# A nanobody against a DUF1937 family protein

A tryptophan on one of the target's helices is the landmark of this site, which also takes in a strand and the loops at the end of the chain. The target is a DUF1937 family protein from Paracoccaceae, possibly a single domain of it, and the binder is a 116-residue nanobody.

Target sequence: PERVAKHAAGLVYVSAPYLEKVQIRGAWRFERSVGCSTEASRERLRLAACGVTTVCPAVDMAEMAHARAALHREDEAPDPLDAAYWRAWSNPLLSAARLIAVPAIPGWDSCALVWRDLRFALTYNLPVHVYGGLE

Starting nanobody: EVQLVESGGGLVQAGGSLRLFCAASGFTLSNYFMAWLRQAPGKRREWVALINSGGRTEYADSVKDRFTISRDNAKNTVSLQMNSLKPEDTAIYFCARIGTSRGTLWGQGTQVTVSS

Predicted structure:
């Protein structure tokens, strides 16, 4: 987190795993979504403690999925596992980012949305900081 | 000092093959996402291939099934095997390490020219 703080010059986008971690055999699981959101939020807290303001689509996606489940609105789009929808939904946040922070949460380097965020960063020369794993 | 040095570029006829190499010094390459990108004259830079620390790969649609990214941990290198080359593959090819505190580390690039 301290390394990210030294180079933060605007909005920091936290790229954290979600889709792959919140399902069992293709079925979305509420308890896994809560765990995933908590894990991402802990990393956001560590960054906040260093004075870094973040957005984190994985947390936002989890909150919307939880509301959908709590209100029994499962027939409404989006499906929590719809990768194309979440890519489109998060595009404005990704476009506004000045730096992408990737906490080394287990599964981060196998997550389709994290790979998307990295491809975007490489295409547009956006700084990427992976932290907490191999320091 | 950390750096990436690309090699293996050159002139090749359409339909031919070429293998690019990227040597890392000052860090252990296998701990990072590594990428190949390319930039043709007058065009924006585009990503070509990605490989994660575990060896999983992804390719741009334009090169899928023709190019293969691979890593040699013993030599601390990543390579790009390019088969069935087309004139539109002509570009400067760059190796990149996905970023730390200083962002993405780039090599100097190696020229690939595909003639008809």
């Amino acid at each position: 987190p301290e390394r990210v703080a030294k180079h933060a010059a605007g909005l920091v986008y936290v790229s954290a795993p979600y889709l792959e971690k919140v399902q069992i055999r293709g079925a979305w699981r509420f308890e896994r979504s809560v765990g995933c959101s908590t894990e991402a939020s802990r990393e956001r807290l560590r960054l906040a403690a260093c004075g870094v303001t973040t957005v984190c689509p994985a947390v936002d996606m989890a909150e919307m999925a939880h509301a959908r489940a709590a209100l029994h609105r499962e027939d409404e789009a989006p499906d929590p596992l719809d990768a194309a929808y979440w890519r489109a939904w998060s595009n404005p946040l990704l476009s506004a980012a000045r730096l992408i922070a990737v906490p080394a949460i287990p599964g981060w380097d196998s997550c389709a949305l994290v790979w998307r965020d990295l491809r975007f960063a490489l295409t547009y020369n956006l700084p990427v900081h992976v932290y907490g794993g191999l320091e | 000092e950390v750096q990436l040095v690309e090699s293996g570029g050159g002139l090749v006829q359409a339909g031919g093959s070429l293998r690019l190499f990227c040597a890392a010094s000052g860090f252990t390459l296998s701990n990072y996402f590594m990428a190949w990108l390319r930039q043709a004259p007058g065009k924006r830079r585009e990503w070509v291939a990605l490989i994660n620390s575990g060896g999983r790969t992804e390719y741009a649609d334009s090169v899928k099934d023709r190019f293969t990214i691979s890593r040699d941990n013993a030599k601390n290198t990543v390579s790009l095997q390019m088969n069935s080359l087309k004139p539109e593959d002509t570009a400067i090819y760059f190796c990149a390490r996905i970023g730390t505190s200083r962002g993405t580390l780039w090599g100097q690039g190696t020229q690939v020219t595909v003639s008809s």

All structures and outcomes here are computed, with effects on binding inferred from modelled complexes and never measured. Residues are numbered sequentially along each chain, without an antibody numbering scheme.

The tryptophan is the target's Trp115. In the starting model, binder residues Phe33, Leu50, Asn52, Arg56 and Glu58 surround it, while CDR3 reaches the target's strand at His129. Each variant is built on the working design, the best so far, and compared with it.

## The helix face and its surroundings

Bearing A35F, E58Y and S101T, the binder is predicted to bind the target far less strongly. Beforehand, its Ala35 grazes target Leu122, Glu58 forms a salt bridge with target Arg119, and Ser101 lies against target Arg3. Tyrosine cannot keep that salt bridge, and phenylalanine may be too bulky at 35. The variant has no reliable modelled placement, however, so these remain guesses. The starting sequence stays as the working design.

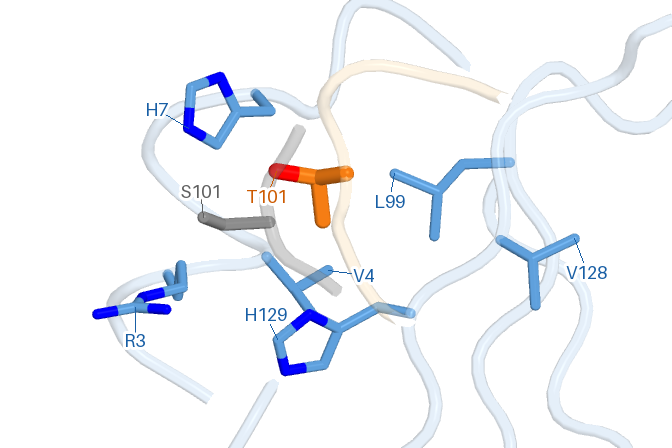
S101T near target Arg3, Val128 and His129, with the old side chain in gray, the new one in orange and target residues in blue. In every panel, a dashed line is a polar contact in that particular model; the text follows the consensus of the predictions, so the two can differ.

Against the target, the variant with T57N and T104A is predicted to perform worse than the working design. Binder position 57 only brushes target Trp115 as either residue, and position 104 has no lasting contact before or after. The contacts do not explain the loss, and both mutations are dropped.

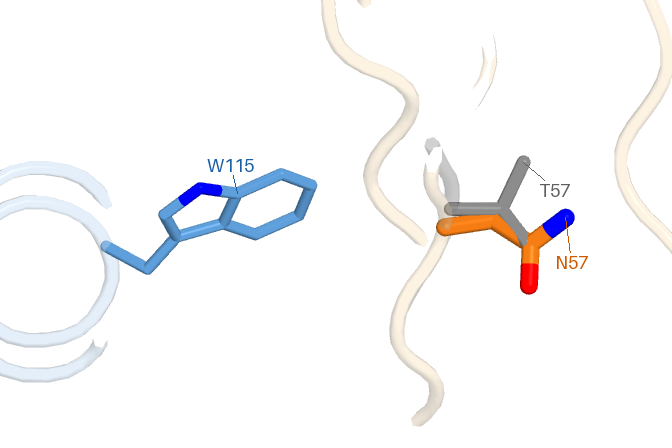
T57N beside target Trp115.

With F33I and R102S, the binder's predicted hold on the target loosens sharply. Phe33, in CDR1, rests against target Trp108, Asp109, Trp115 and Leu118, whereas Arg102, in CDR3, hardly reaches target His129. The model cannot place the variant with confidence. A shorter, branched isoleucine may fill the space at 33 poorly, but its effect cannot be separated from that of R102S. Neither is kept.

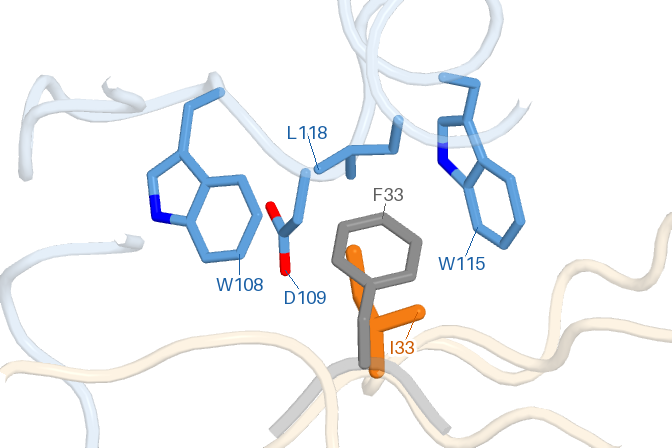
F33I among target Trp108, Asp109, Trp115 and Leu118.

According to the structural model, L50Q with G99L decreases binding. In CDR2, Gln50 keeps the leucine's contact with target Trp115 but loses the one with Arg119. In CDR3, Leu99 reaches target Trp115, Leu118 and Val130, where glycine only skimmed Val130. Meanwhile, binder Phe33 loses target Trp108, Asp109 and Leu118. The added leucine may be crowding it out, at a cost that new contacts from binder Tyr32 and Arg44 do not repay. The pair is set aside.

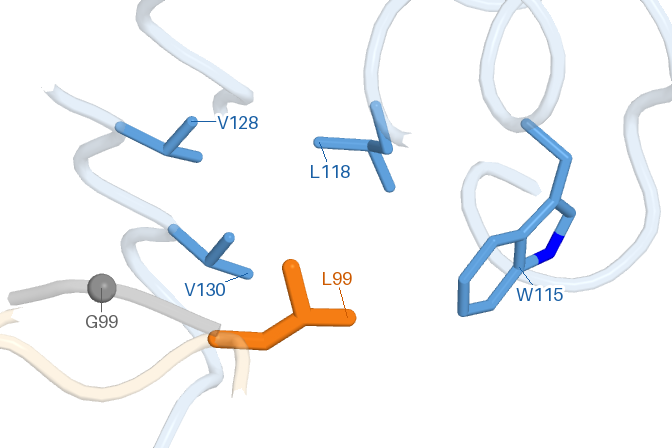
G99L with target Trp115, Leu118, Val128 and Val130.

Bearing F33D alone, the binder is expected to bind far less strongly. The variant yields no dependable complex, but the old contacts suggest a reason. Aspartate would put a short, negatively charged side chain among the target's nonpolar Trp108, Trp115 and Leu118, and beside the like charge of Asp109. Phe33 stays.

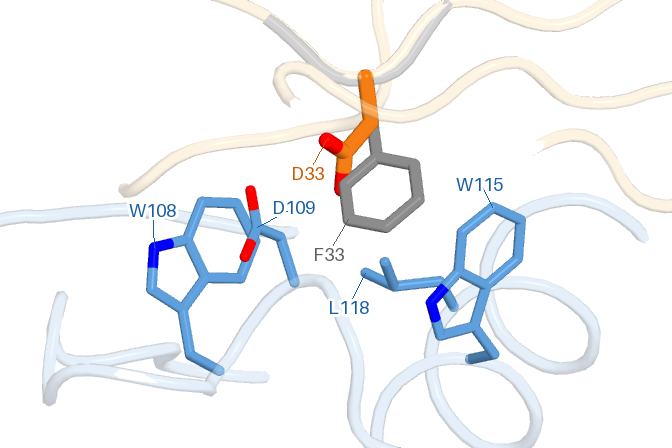
F33D, laid onto the earlier design's pose, with target Trp108, Asp109, Trp115 and Leu118.

The variant carrying F33M and R56L is predicted to outperform the working design. Met33 still lies against target Asp109, Trp115 and Leu118, though it lets go of Trp108. Leu56 trades the arginine's hydrogen bond to the backbone of target Ser110 for close contact with that residue, and stays on Trp115. Both new side chains are nonpolar, which plausibly suits the tryptophan's ring.

Farther off, binder Tyr32, Thr100 and Ser101 pick up contacts with target Glu135, while binder Arg45 loses its hydrogen bond to target Asn125. Neither mutation can be credited alone, and both enter the working design.

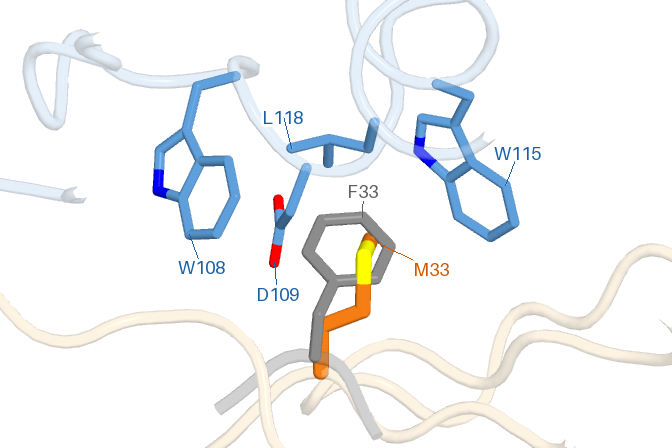
F33M with target Trp108, Asp109, Trp115 and Leu118.

## CDR3 and the target's C-terminal tail

With T100S, the modelled hold on the target tightens. Ser100 keeps the threonine's main-chain hydrogen bond with target Val130, and now hydrogen-bonds to the backbone of Glu135 instead of simply resting against it. Binder Ser101 gives up contacts with target Arg3 and Glu135 but pairs its backbone with Leu134. Binder Arg102 gains a salt bridge to target Glu135. Removing a methyl group while keeping the hydroxyl seems to let the loop settle along the tail. T100S is carried forward.

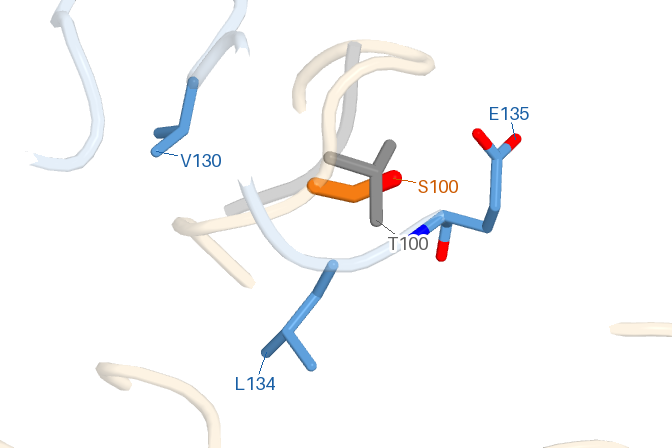
T100S with target Val130, Leu134 and Glu135.

According to the model, R102E decreases binding. Binder Arg102 sits between opposite charges on the target, close to Arg3 and salt-bridged to Glu135. Glutamate removes the repulsion and forms its own salt bridge with Arg3, but it loses Glu135. The hydrogen bonds from binder Tyr32 to target Glu135 and from binder Ser101 to target Leu134 also disappear. Holding the tail appears to be worth more than matching Arg3, so Arg102 is retained.

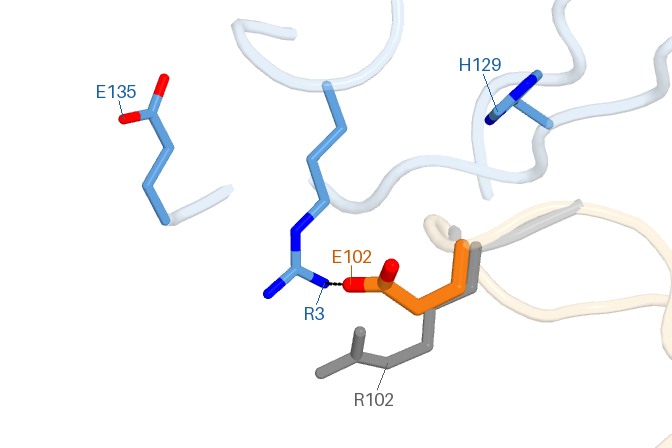
R102E with target Arg3, His129 and Glu135.

Bearing S100E, the binder is predicted to bind less strongly. Glu100 loses the serine's hydrogen bonds with target Val130 and Glu135, and makes only glancing contacts. Binder Gly99 takes over the pairing with Val130, but Tyr32 and Ser101 lose their links to the tail. Glutamate is probably too long here, and its charge may also repel target Glu135. Ser100 stays.

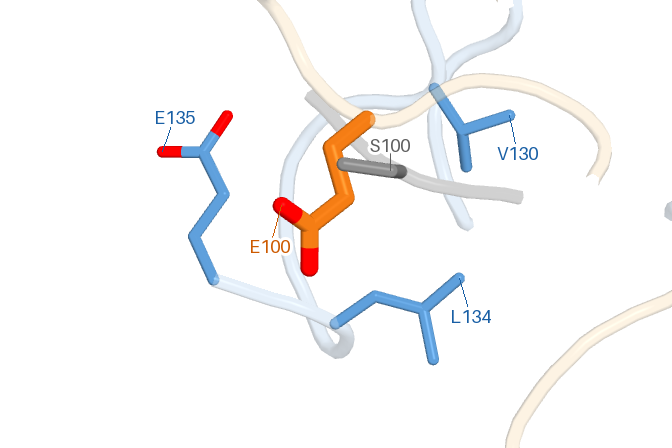
S100E with target Val130, Leu134 and Glu135.

## The rim of Trp115 and the neighbouring strand

The variant with L56K and G103S performs far worse than the working design in the prediction. Lys56 keeps the leucine's contacts with target Ser110 and Trp115, and adds a hydrogen bond to the Ser110 backbone. Position 103 stays at the fringe of target Val128 and His129.

The visible losses lie elsewhere: binder Ser100 and Ser101 no longer pair with the backbone of target Val130, and binder Tyr32 leaves target Leu134. Replacing a flexible glycine could reshape CDR3, although the lysine may share the blame. Neither mutation is kept.

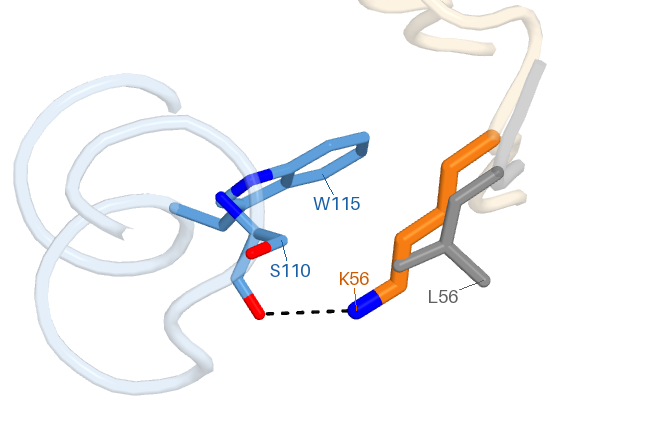
L56K with target Ser110 and Trp115.

With E58Q, G99Y and R102I, the predicted hold loosens greatly. Gln58 stays on target Trp115, but its salt bridge with Arg119 becomes a neutral hydrogen bond. Tyr99 presses against target Val130 and Leu134, which glycine scarcely reached. Ile102 leaves target Arg3 and Glu135 for His7. Binder Tyr32 also loses the tail, and Ser100 loses its pairing with target Val130. Lost charge pairs and added bulk could each contribute, and the working design is unchanged.

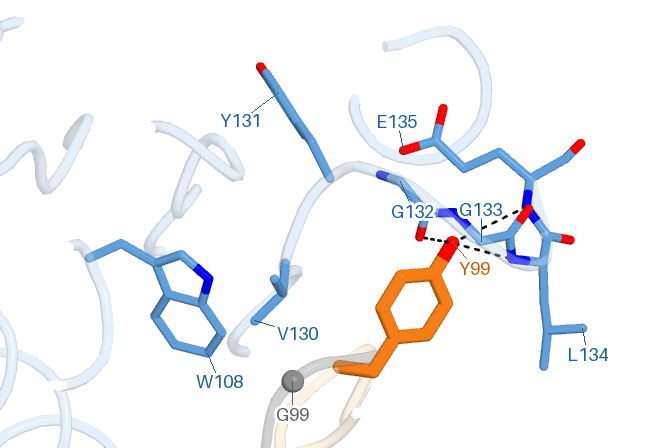
G99Y with target Trp108, Val130, Leu134 and Glu135.

## CDR1 and the loops beside it

According to the structural model, M34F increases binding. Neither side chain makes sustained contact with the target, so the effect is presumably indirect. This position usually faces a nanobody's core, where a larger ring could adjust the neighbouring loops. Consistent with that, binder Met33 exchanges target Asp109 for Trp108, and binder Gly99 gains a main-chain hydrogen bond with target Leu134. Phe34 joins the working design.

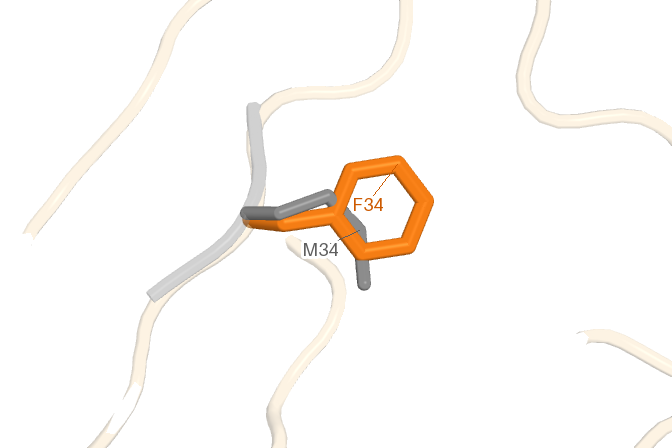
M34F, with no target residue close enough to be drawn.

Bearing S53G, S101E and T104V, the binder is predicted to bind more strongly. Gly53 gives up the serine's hydrogen bond to target Asp109. Glu101 keeps the backbone links to target His129 and Leu134 and adds contact with Gly133, but loses the hydrogen bonds to Arg3 and Val130. Val104 replaces the threonine's main-chain bond with target Val128 by nonpolar contact with Leu122 and Val128.

Binder Met33 also returns from target Trp108 to Asp109, and Gly103 loses a hydrogen bond to target His129. The valine's new packing may outweigh the lost bonds, but no variant isolates it. All three mutations are carried forward.

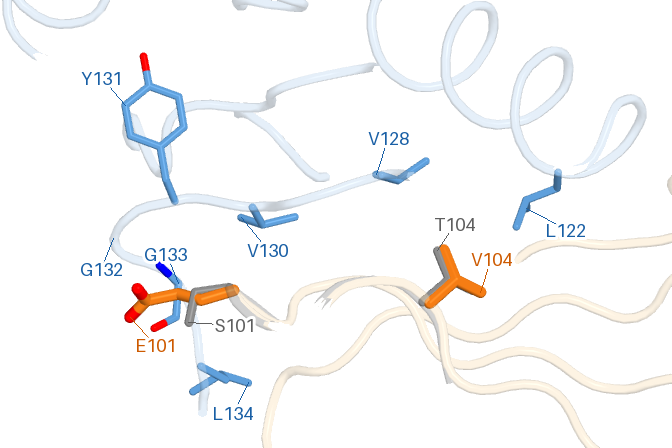
S101E and T104V with target Leu122, Val128, Val130, Gly133 and Leu134.

Against the target, the S100Q variant is expected to fall short of the working design. Gln100 lies against target Val130 but loses the serine's hydrogen bonds with it and with Glu135. Binder Tyr32 and Gly99 lose their links to the tail too. Since neutral glutamine fares poorly just as glutamate does, size seems a better explanation than charge, which also fits serine's advantage over threonine. Ser100 is kept.

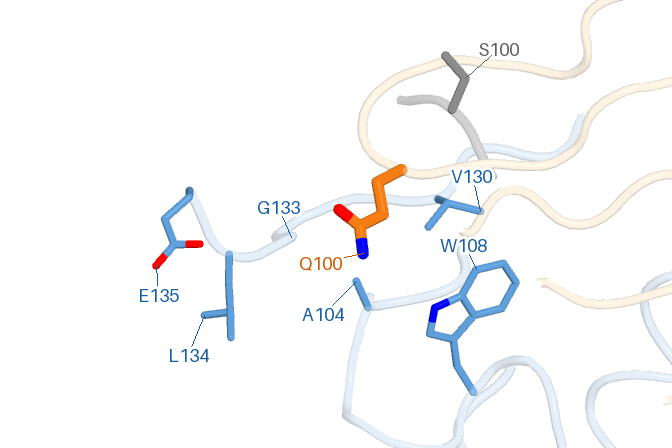
S100Q with target Trp108, Val130, Leu134 and Glu135.

With L56M, T57D and G99A, the computed hold on the target loosens considerably. Met56 covers target Ser110 and Trp115 as leucine does, and Asp57 remains at the edge of Trp115. Ala99 loses the glycine's main-chain bond with target Leu134. Binder Ser100 and Glu101 also lose their tail contacts, although Glu101 gains a backbone bond with target Val130. Even a methyl group at 99 may disturb the loop, but the other mutations cannot be ruled out. None is adopted.

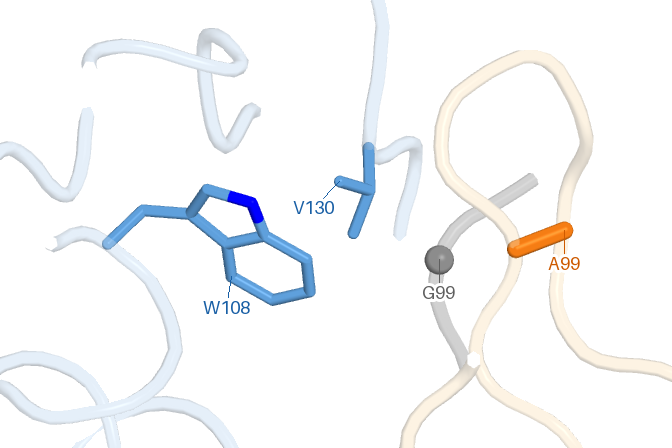
G99A with target Trp108 and Val130.

## What the predictions favor

The best design carries F33M, M34F, S53G, R56L, T100S, S101E and T104V. It is predicted to bind far better than the starting nanobody, and its interface is modelled with confidence.

Best design: EVQLVESGGGLVQAGGSLRLFCAASGFTLSNYMFAWLRQAPGKRREWVALINGGGLTEYADSVKDRFTISRDNAKNTVSLQMNSLKPEDTAIYFCARIGSERGVLWGQGTQVTVSS

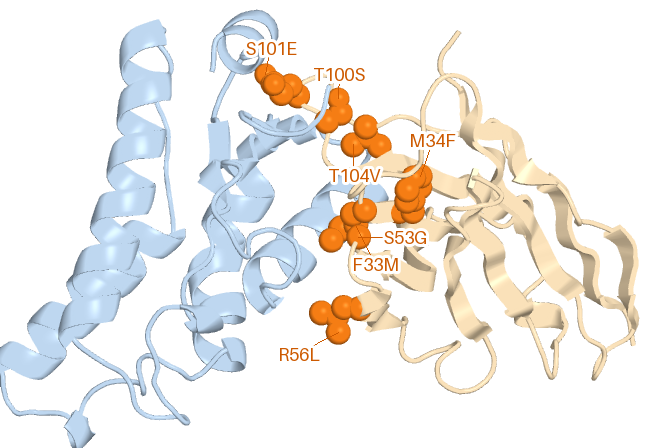
The whole final complex, with the target in pale blue, the binder in pale orange and side chains that differ from the start as orange spheres.

On the helix face, the predictions favor nonpolar cover for target Trp115, Leu118 and Leu122. Binder Met33, Leu50 and Leu56 supply it around the tryptophan, while Leu37, Ile98, Val104 and Trp106 meet Leu122. Binder Glu58 provides a negative partner for target Arg119. Position 33 accepts phenylalanine or methionine, but aspartate is strongly disfavored. Behind it, Phe34 is preferred to methionine despite making no steady contact.

Along the target's strand and tail, the models favor a CDR3 that can hydrogen-bond through its backbone to His129, Val130 and Leu134, with binder Tyr32 helping to hold Leu134 and Glu135. This calls for a small serine at 100 and favors arginine over glutamate at 102. Glycine is the safer choice at 99 and 103, although replacements there appear only alongside other mutations. The changes to avoid are long side chains at 100 and new local contacts that come at the expense of the tail.